# Fitting a nanobody to a Streptomyces YCII-related protein

The surface this nanobody covers on a YCII-related domain-containing protein from Streptomyces centers on a helix, flanked by loops, neighboring strands and a second helical stretch. It mixes nonpolar patches with polar side chains and backbone groups. Nothing here was measured: all structures and outcomes are computational predictions.

Target sequence: MFLVHVPIRPRRPEAEIPDSAAELIALSCAGRDDFEHVSVHPHALPHPVIGFYVRAESLSEARAAALSLWRRASSNLVQLQGWEPLRAESPLFRPDLETGAP

Starting nanobody: QVQLQESGGGLVQPGGSLRLSCAASGSDVSDLAFGWYRQAPGKQRELVAAISIGGRTSYADSVKGRFTISRDNAKNTVYLQMNSLKPEDTAVYYCTAYSLPRNRNYWGQGTQVTVSS

Here is the predicted structure of the unmutated complex.
């Protein structure tokens, strides 16, 4: 299992992340066999971060899966359409966001 | 442990309506978000509708304006009201729930909806 961070940028300055983002993303992604669960860091700076926990055989596959899961969630959830993903990156760039992995 | 039981599926003519129900039972069922998926033969499962713990809803474009998700927290039950049904809506419909404290999704067994003249 891999954790992949996806920083997201607002398309407009007034965009907000809904309080229910983790729940709705998890429901939207639940139909994918490679999805385990999601974390949402709405107050991370400079950009909010979505953490995808994914089943993959490599980090390269996990990074591709995370971006695919973001596209799935944002296509299903109008509340996320005001945000764009920047990249899929290692959680090691932001250890402050993680409070004890499994 | 959470168990989900769907009901309300069946055969209906195009333009008709059905209401699906999904009852959640077990421990910690008061803090669930719910969703409805469907899967037609030979196709991938798709999210049809979702409702958060606080009642925020989301819908697939193909069902907007025709389907309504709602919840009754006193009964730990989620509903899918399906109106103006089309043959393309024919699928097995699955209830799913997400528990934020457990970081886990739960699935029902599915109920068949068939829209045919």
């Amino acid at each position: 299992m891999f954790l992949v961070h996806v920083p997201i940028r607002p398309r407009r300055p007034e965009a907000e992340i809904p309080d229910s983002a983790a729940e709705l993303i998890a429901l939207s992604c639940a139909g994918r066999d490679d999805f385990e669960h999601v974390s949402v860091h709405p107050h991370a700076l400079p950009h909010p971060v979505i953490g995808f926990y994914v089943r993959a055989e490599s980090l390269s596959e996990a990074r591709a899966a995370a971006l695919s899961l973001w596209r799935r969630a944002s296509s299903n959830l109008v509340q996320l359409q005001g945000w764009e993903p920047l990249r899929a990156e290692s959680p090691l760039f932001r250890p402050d966001l993680e409070t004890g992995a499994p | 442990q959470v168990q989900l039981q769907e009901s309300g599926g069946g055969l209906v003519q195009p333009g008709g309506s059905l209401r699906l129900s999904c009852a959640a039972s077990g421990s910690d069922v008061s803090d669930l978000a719910f969703g409805w998926y469907r899967q037609a033969p030979g196709k991938q499962r798709e999210l049809v509708a979702a409702i958060s713990i606080g009642g925020r809803t989301s819908y697939a474009d193909s069902v907007k304006g025709r389907f309504t998700i709602s919840r009754d927290n006193a009964k730990n039950t989620v509903y899918l009201q399906m109106n103006s049904l089309k043959p393309e809506d024919t699928a097995v419909y699955y209830c799913t729930a997400y528990s934020l404290p457990r970081n886990r999704n739960y699935w029902g067994q599915g109920t068949q909806v068939t829209v045919s003249s």

Numbering runs sequentially along each chain, with no antibody scheme. Every change was made in the nanobody and compared with the parent sequence, the best design up to that point.

## 1. Tyr98Asp + Asn105Asp

With Tyr98Asp + Asn105Asp present, the predicted hold on the target loosened greatly. In CDR3, Tyr98 had rested against the target's Glu23, Ala26 and Leu27, and Asn105 against its Ala30. The variant could not be placed reliably. Two new negative charges probably suited this largely nonpolar patch poorly.

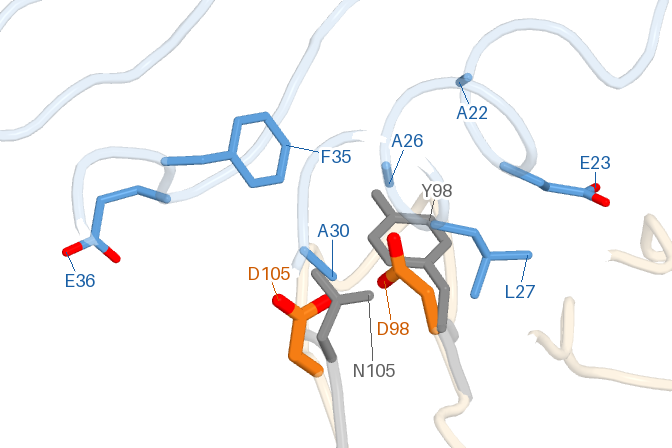
Tyr98Asp + Asn105Asp overlaid on the parent's pose near target Glu23, Ala26, Leu27 and Ala30, with old side chains gray, new ones orange and target residues blue. The close-ups each come from a single predicted structure, whose polar contacts are dashed; some don't hold up in repeat predictions, and the text doesn't count them.

## 2. Tyr98Gly

The Tyr98Gly variant's computed affinity was far below the parent's, and its position on the target was uncertain. Glycine adds no charge, so losing the ring that covered the target's Ala26 and Leu27 was apparently damaging enough.

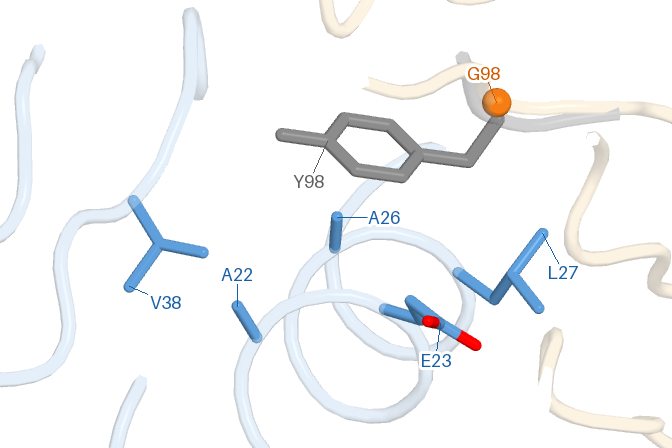
Tyr98Gly overlaid on the parent's pose beside target Glu23, Ala26 and Leu27.

## 3. Ile53Ser + Ser58Asn

Introducing Ile53Ser + Ser58Asn into CDR2 increased predicted affinity, and this variant became the parent. Ile53 had leaned on the target's Glu23 and hydrogen-bonded to it through the backbone. Serine kept that bond and added another, as a hydroxyl can beside a carboxylate. Position 58 traded a hydrogen bond to the target's Asn76 backbone for contact with its Leu77. Either change, or both, could explain the gain.

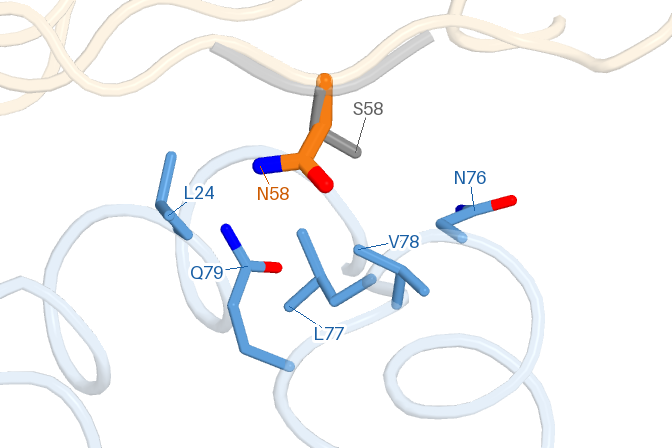
Ser58Asn beside target Asn76, Leu77 and Val78.

## 4. Phe34Tyr

Swapping in Phe34Tyr left an about equally good binder in the model, so the parent stayed. Both rings at this CDR1 position only grazed the target's Leu27, and the added hydroxyl found no partner on the target.

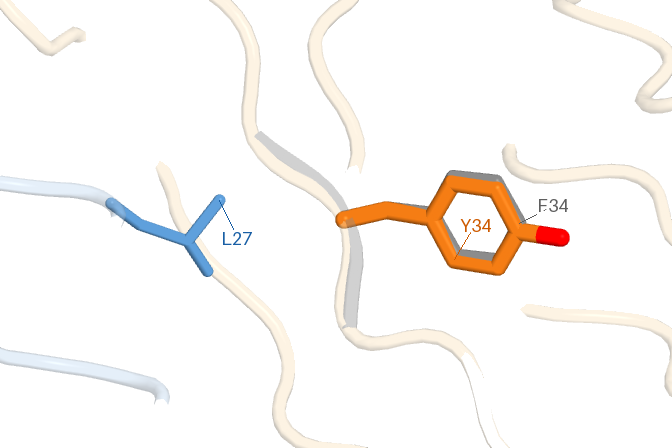
Phe34Tyr near target Leu27.

## 5. Asp31Tyr + Ser52Gln

In brief, the prediction for Asp31Tyr + Ser52Gln was much worse. Asp31 in CDR1 had hardly reached the target's Glu23, while Ser52 in CDR2 sat against its Leu24. No dependable binding arrangement emerged. Glutamine may have crowded the helix, but this pair alone could not assign blame.

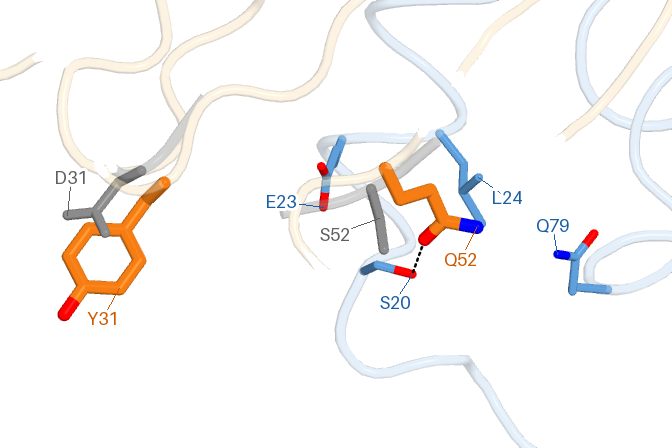
Asp31Tyr + Ser52Gln near target Ser20, Glu23 and Leu24.

## 6. Asn105Arg

For Asn105Arg, modelled binding was on par with the parent's, and the change was not kept. Asparagine had only skimmed the target, whereas arginine lay against its Ala30 and Phe35 and hydrogen-bonded to the Phe35 backbone. It also came near the target's Arg55, where repulsion may have cancelled the benefit.

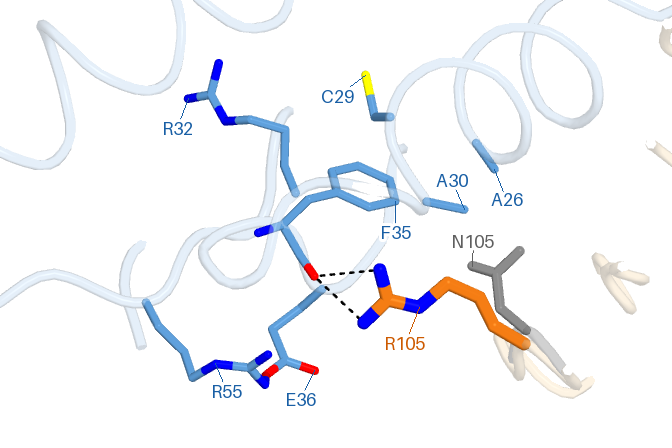
Asn105Arg near target Ala30, Phe35 and Arg55.

## 7. Gly35Leu

With Gly35Leu in place, the predicted grip weakened sharply, and the complex could not be modelled with confidence. The nanobody's Gly35, in CDR1, had just brushed the target's Leu27. Slight contact need not mean spare room, and leucine probably did not fit.

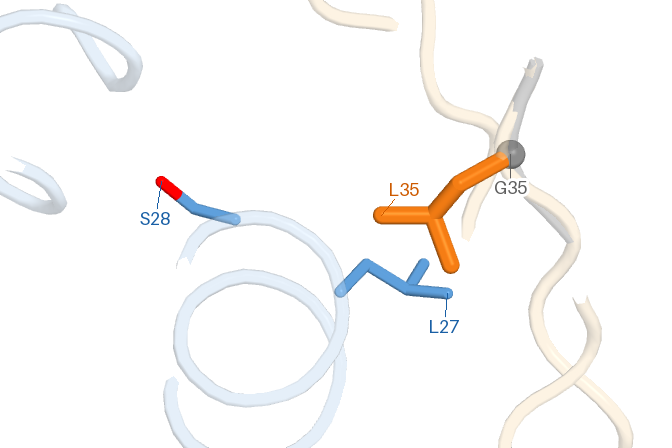
Gly35Leu overlaid on the parent's pose by target Leu27 and Ser28.

## 8. Asn103Gly

The Asn103Gly variant's predicted affinity seemed about the same as the parent's, which was retained. In CDR3, asparagine's contact with the target's His37 gave way to a hydrogen bond from glycine's backbone, suggesting that the original side chain contributed little.

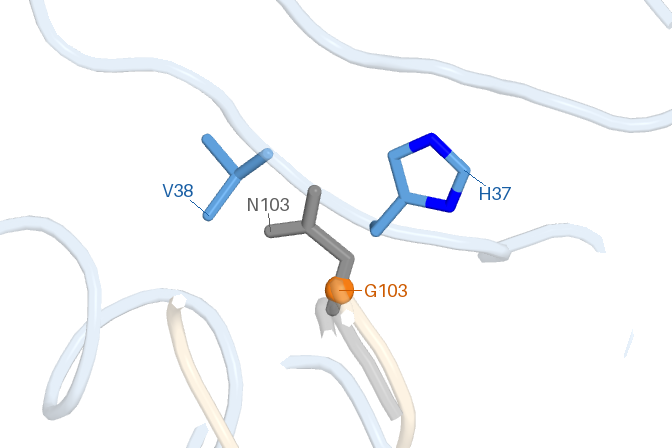
Asn103Gly beside target His37 and Val38.

## 9. Tyr98Ser + Asn105Val

Introducing Tyr98Ser + Asn105Val greatly decreased computed affinity. Ser98 still reached the target's Leu27 but lost tyrosine's contacts with Glu23 and Ala26, while Val105 settled against its Ala30. The nanobody's Arg56 also let go of target Ser20 and Leu24. Given variant 2, the missing ring was the likelier cause.

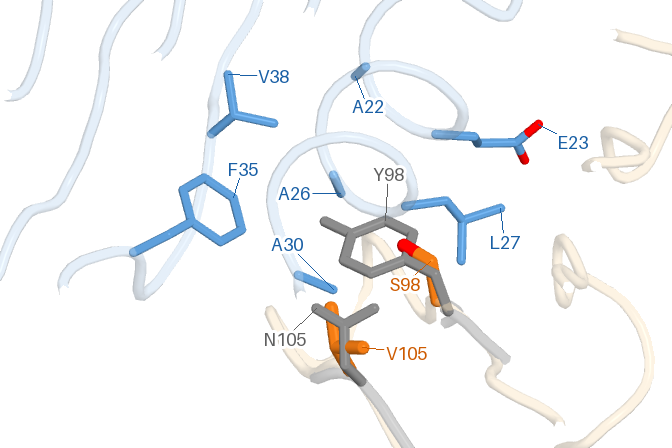
Tyr98Ser + Asn105Val against target Glu23, Ala26, Leu27 and Ala30.

## 10. Asn103Trp

Swapping in Asn103Trp gave a stronger predicted binder, which became the parent. Where asparagine had touched only the target's His37, tryptophan hydrogen-bonded to it and spread across target Tyr53, Ala101 and Pro102. A broad ring with a hydrogen-bond donor plausibly suited this partly aromatic surface. The nanobody's Tyr98 also gained a hydrogen bond to His37.

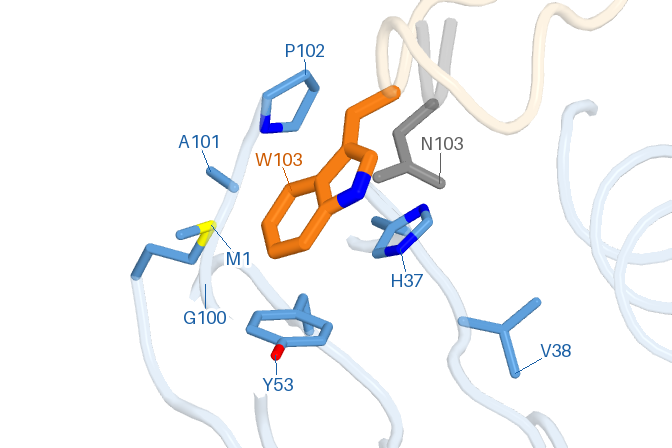
Asn103Trp among target His37, Tyr53, Ala101 and Pro102.

## 11. Gly35Pro

The computed verdict on Gly35Pro was far worse. Glycine's light touch on the target's Leu27 gave way to no trustworthy placement at all. Proline adds bulk and restricts the backbone, so, as with leucine, the position seemed to need glycine's small size or flexibility.

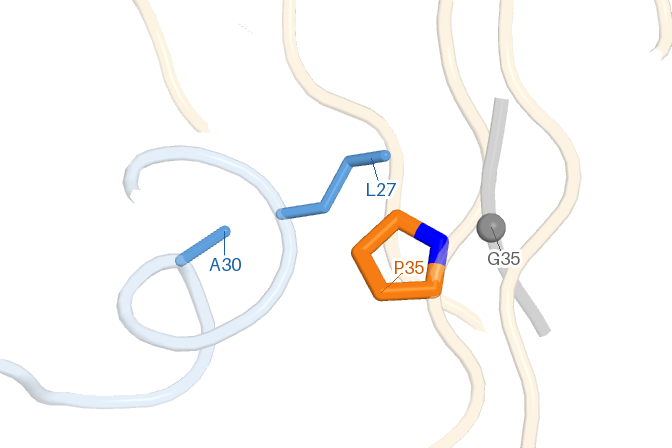
Gly35Pro near target Leu27 and Ala30.

## 12. Arg56Asp + Trp103Gly

For Arg56Asp + Trp103Gly, predicted binding roughly matched the parent's, and neither change was carried forward. In CDR2, Asp56 still hydrogen-bonded to the target's Ser20 but lost arginine's contacts with Pro18 and Leu24. Gly103 replaced tryptophan's broad coverage with a backbone hydrogen bond to target His37. The contacts did not explain why these losses cost so little.

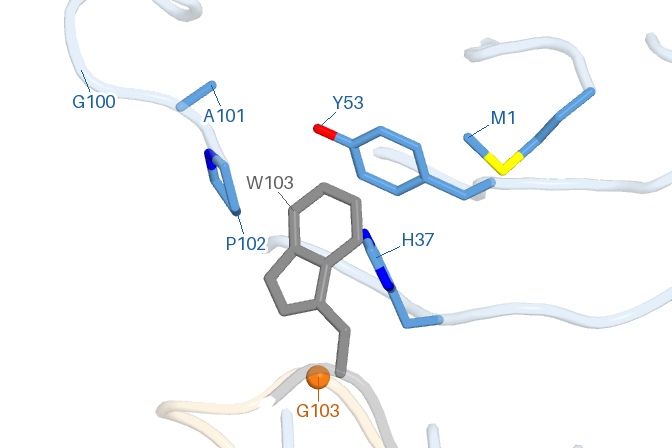
Trp103Gly near target His37, Tyr53 and Pro102.

## 13. Ala33Leu

With Ala33Leu present, the modelled hold loosened drastically, leaving no reliable picture of the complex. Ala33 in CDR1 had nestled against the target's Glu23 and Leu27. A methyl group apparently filled that space, and leucine likely collided with the helix.

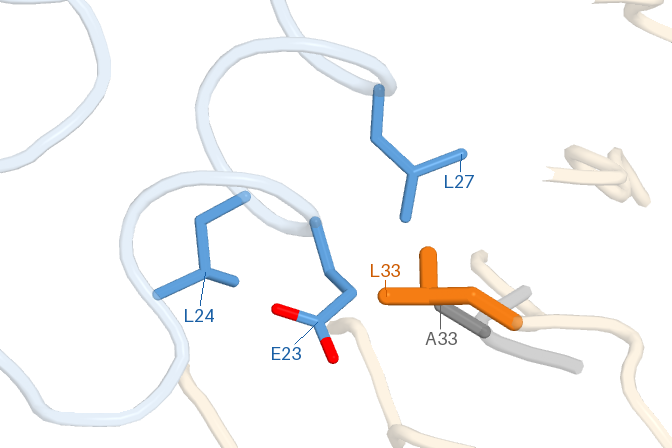
Ala33Leu near target Glu23, Leu24 and Leu27.

## 14. Asn105Phe

The Asn105Phe variant's predicted affinity was higher, making it the new parent. Asparagine had only grazed the target's Ala30, while phenylalanine covered its Ala26, Ala30 and Phe35. The ring probably helped by burying this nonpolar patch without arginine's charge. Elsewhere, the nanobody's Ser52 took over from Arg56 in hydrogen-bonding to target Ser20, and its Tyr37 shifted from target Gly31 to Ala30.

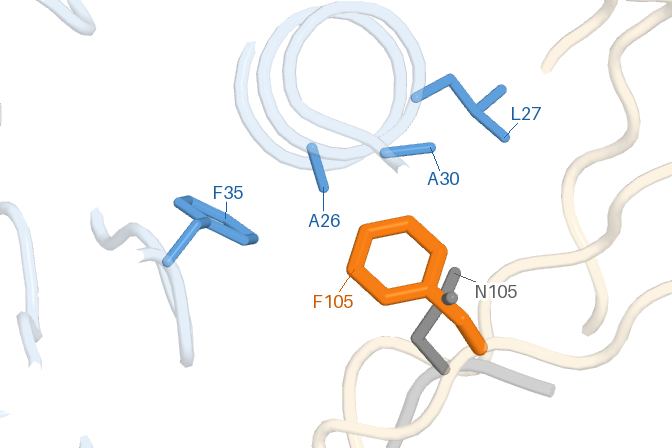
Asn105Phe beside target Ala26, Ala30 and Phe35.

## 15. Asp31Tyr

Introducing Asp31Tyr alone left computed affinity essentially unchanged, and it was not kept. Both residues hardly reached the target's Glu23. This pointed to Ser52Gln as the problem in variant 5, although the parent had since changed.

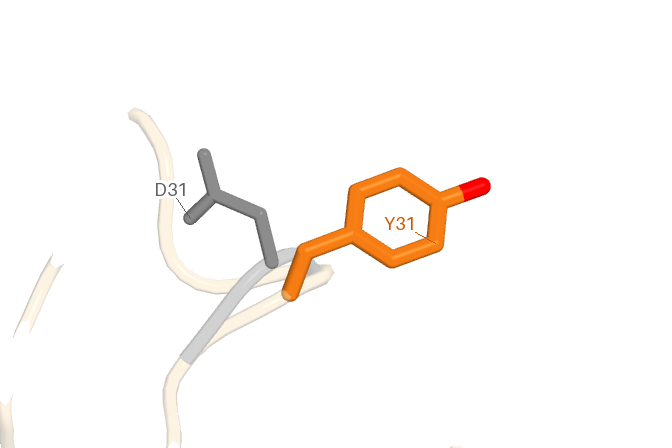
Asp31Tyr, with no target residue close enough to be drawn.

## 16. Ser52Arg

Swapping in Ser52Arg left a weaker predicted binder. Arginine lay against the target's Ser20 and Leu24 but lost serine's hydrogen bond to Ser20. The nanobody's Arg56 lost contact with target Pro18 and Leu24, and its Asn58 lost a bond to the target's Val78 backbone. A long side chain here seemed to displace its neighbors.

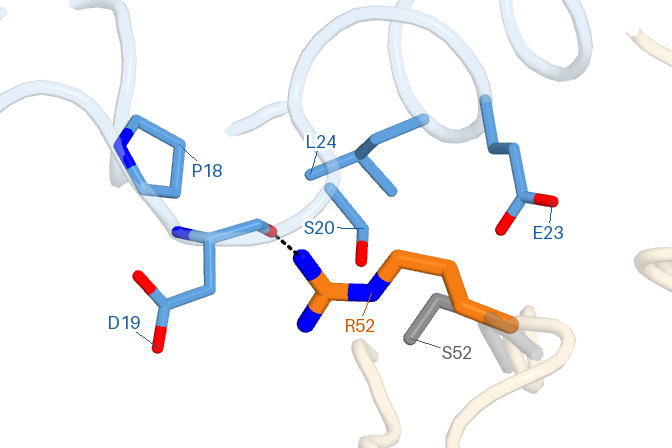
Ser52Arg near target Pro18, Ser20 and Leu24.

## 17. Ser53Arg

In a word, the prediction for Ser53Arg was neutral, so the parent stood. The backbone hydrogen bond to the target's Glu23 survived, serine's additional bond disappeared, and no salt bridge formed despite the opposite charges. The serine hydroxyl thus appeared dispensable.

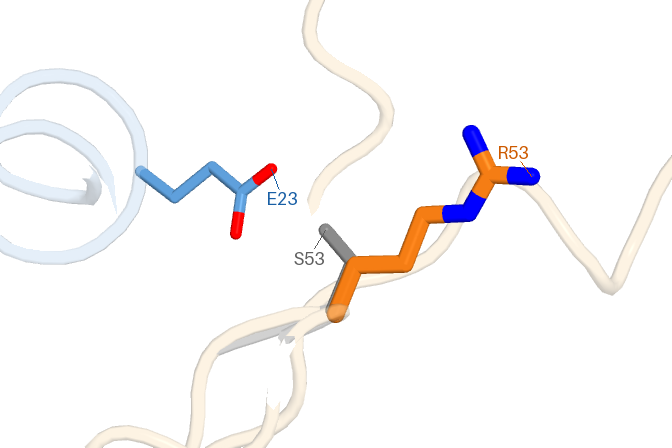
Ser53Arg beside target Glu23.

## The resulting design

The best design was variant 14, carrying Ile53Ser + Ser58Asn + Asn103Trp + Asn105Phe. It was predicted to bind far better than the starting nanobody, with a confidently modelled interface.

Final sequence: QVQLQESGGGLVQPGGSLRLSCAASGSDVSDLAFGWYRQAPGKQRELVAAISSGGRTNYADSVKGRFTISRDNAKNTVYLQMNSLKPEDTAVYYCTAYSLPRWRFYWGQGTQVTVSS

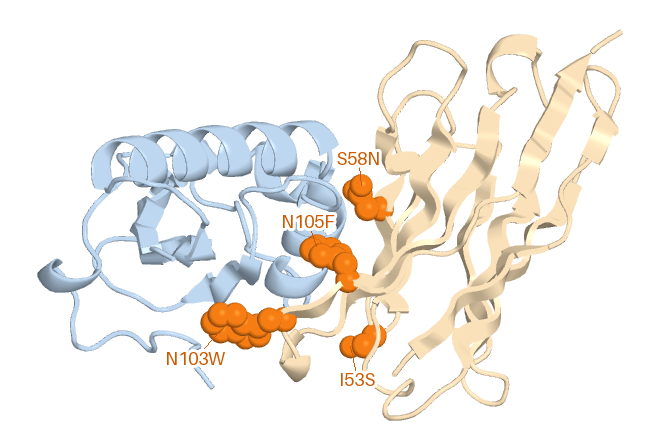
The whole final complex, with the target pale blue, the nanobody pale orange and side chains that differ from the start as orange spheres.

## What this target wants from a binder

The predictions favor aromatic side chains in CDR3: Tyr98 over the target's Ala26 and Leu27, Phe105 over its Ala26, Ala30 and Phe35, and Trp103 by its His37 and Tyr53. The case for Trp103 is less firm, since glycine was tolerated alongside Arg56Asp.

Close to the target's helix, they favor small residues: the nanobody's Ala33, Gly35 and Ser52. CDR2 supplies polar contacts, from the backbone at position 53 to target Glu23 and from Asn58 to the backbone of target Asn76 and Val78. The framework's Tyr37, Leu47 and Trp107 also meet the helix but were never varied.

The predictions argue against removing the ring at nanobody position 98 or enlarging positions 33, 35 and 52. Arginine at 53 or 105 and tyrosine at 31 or 34 brought no computed gain.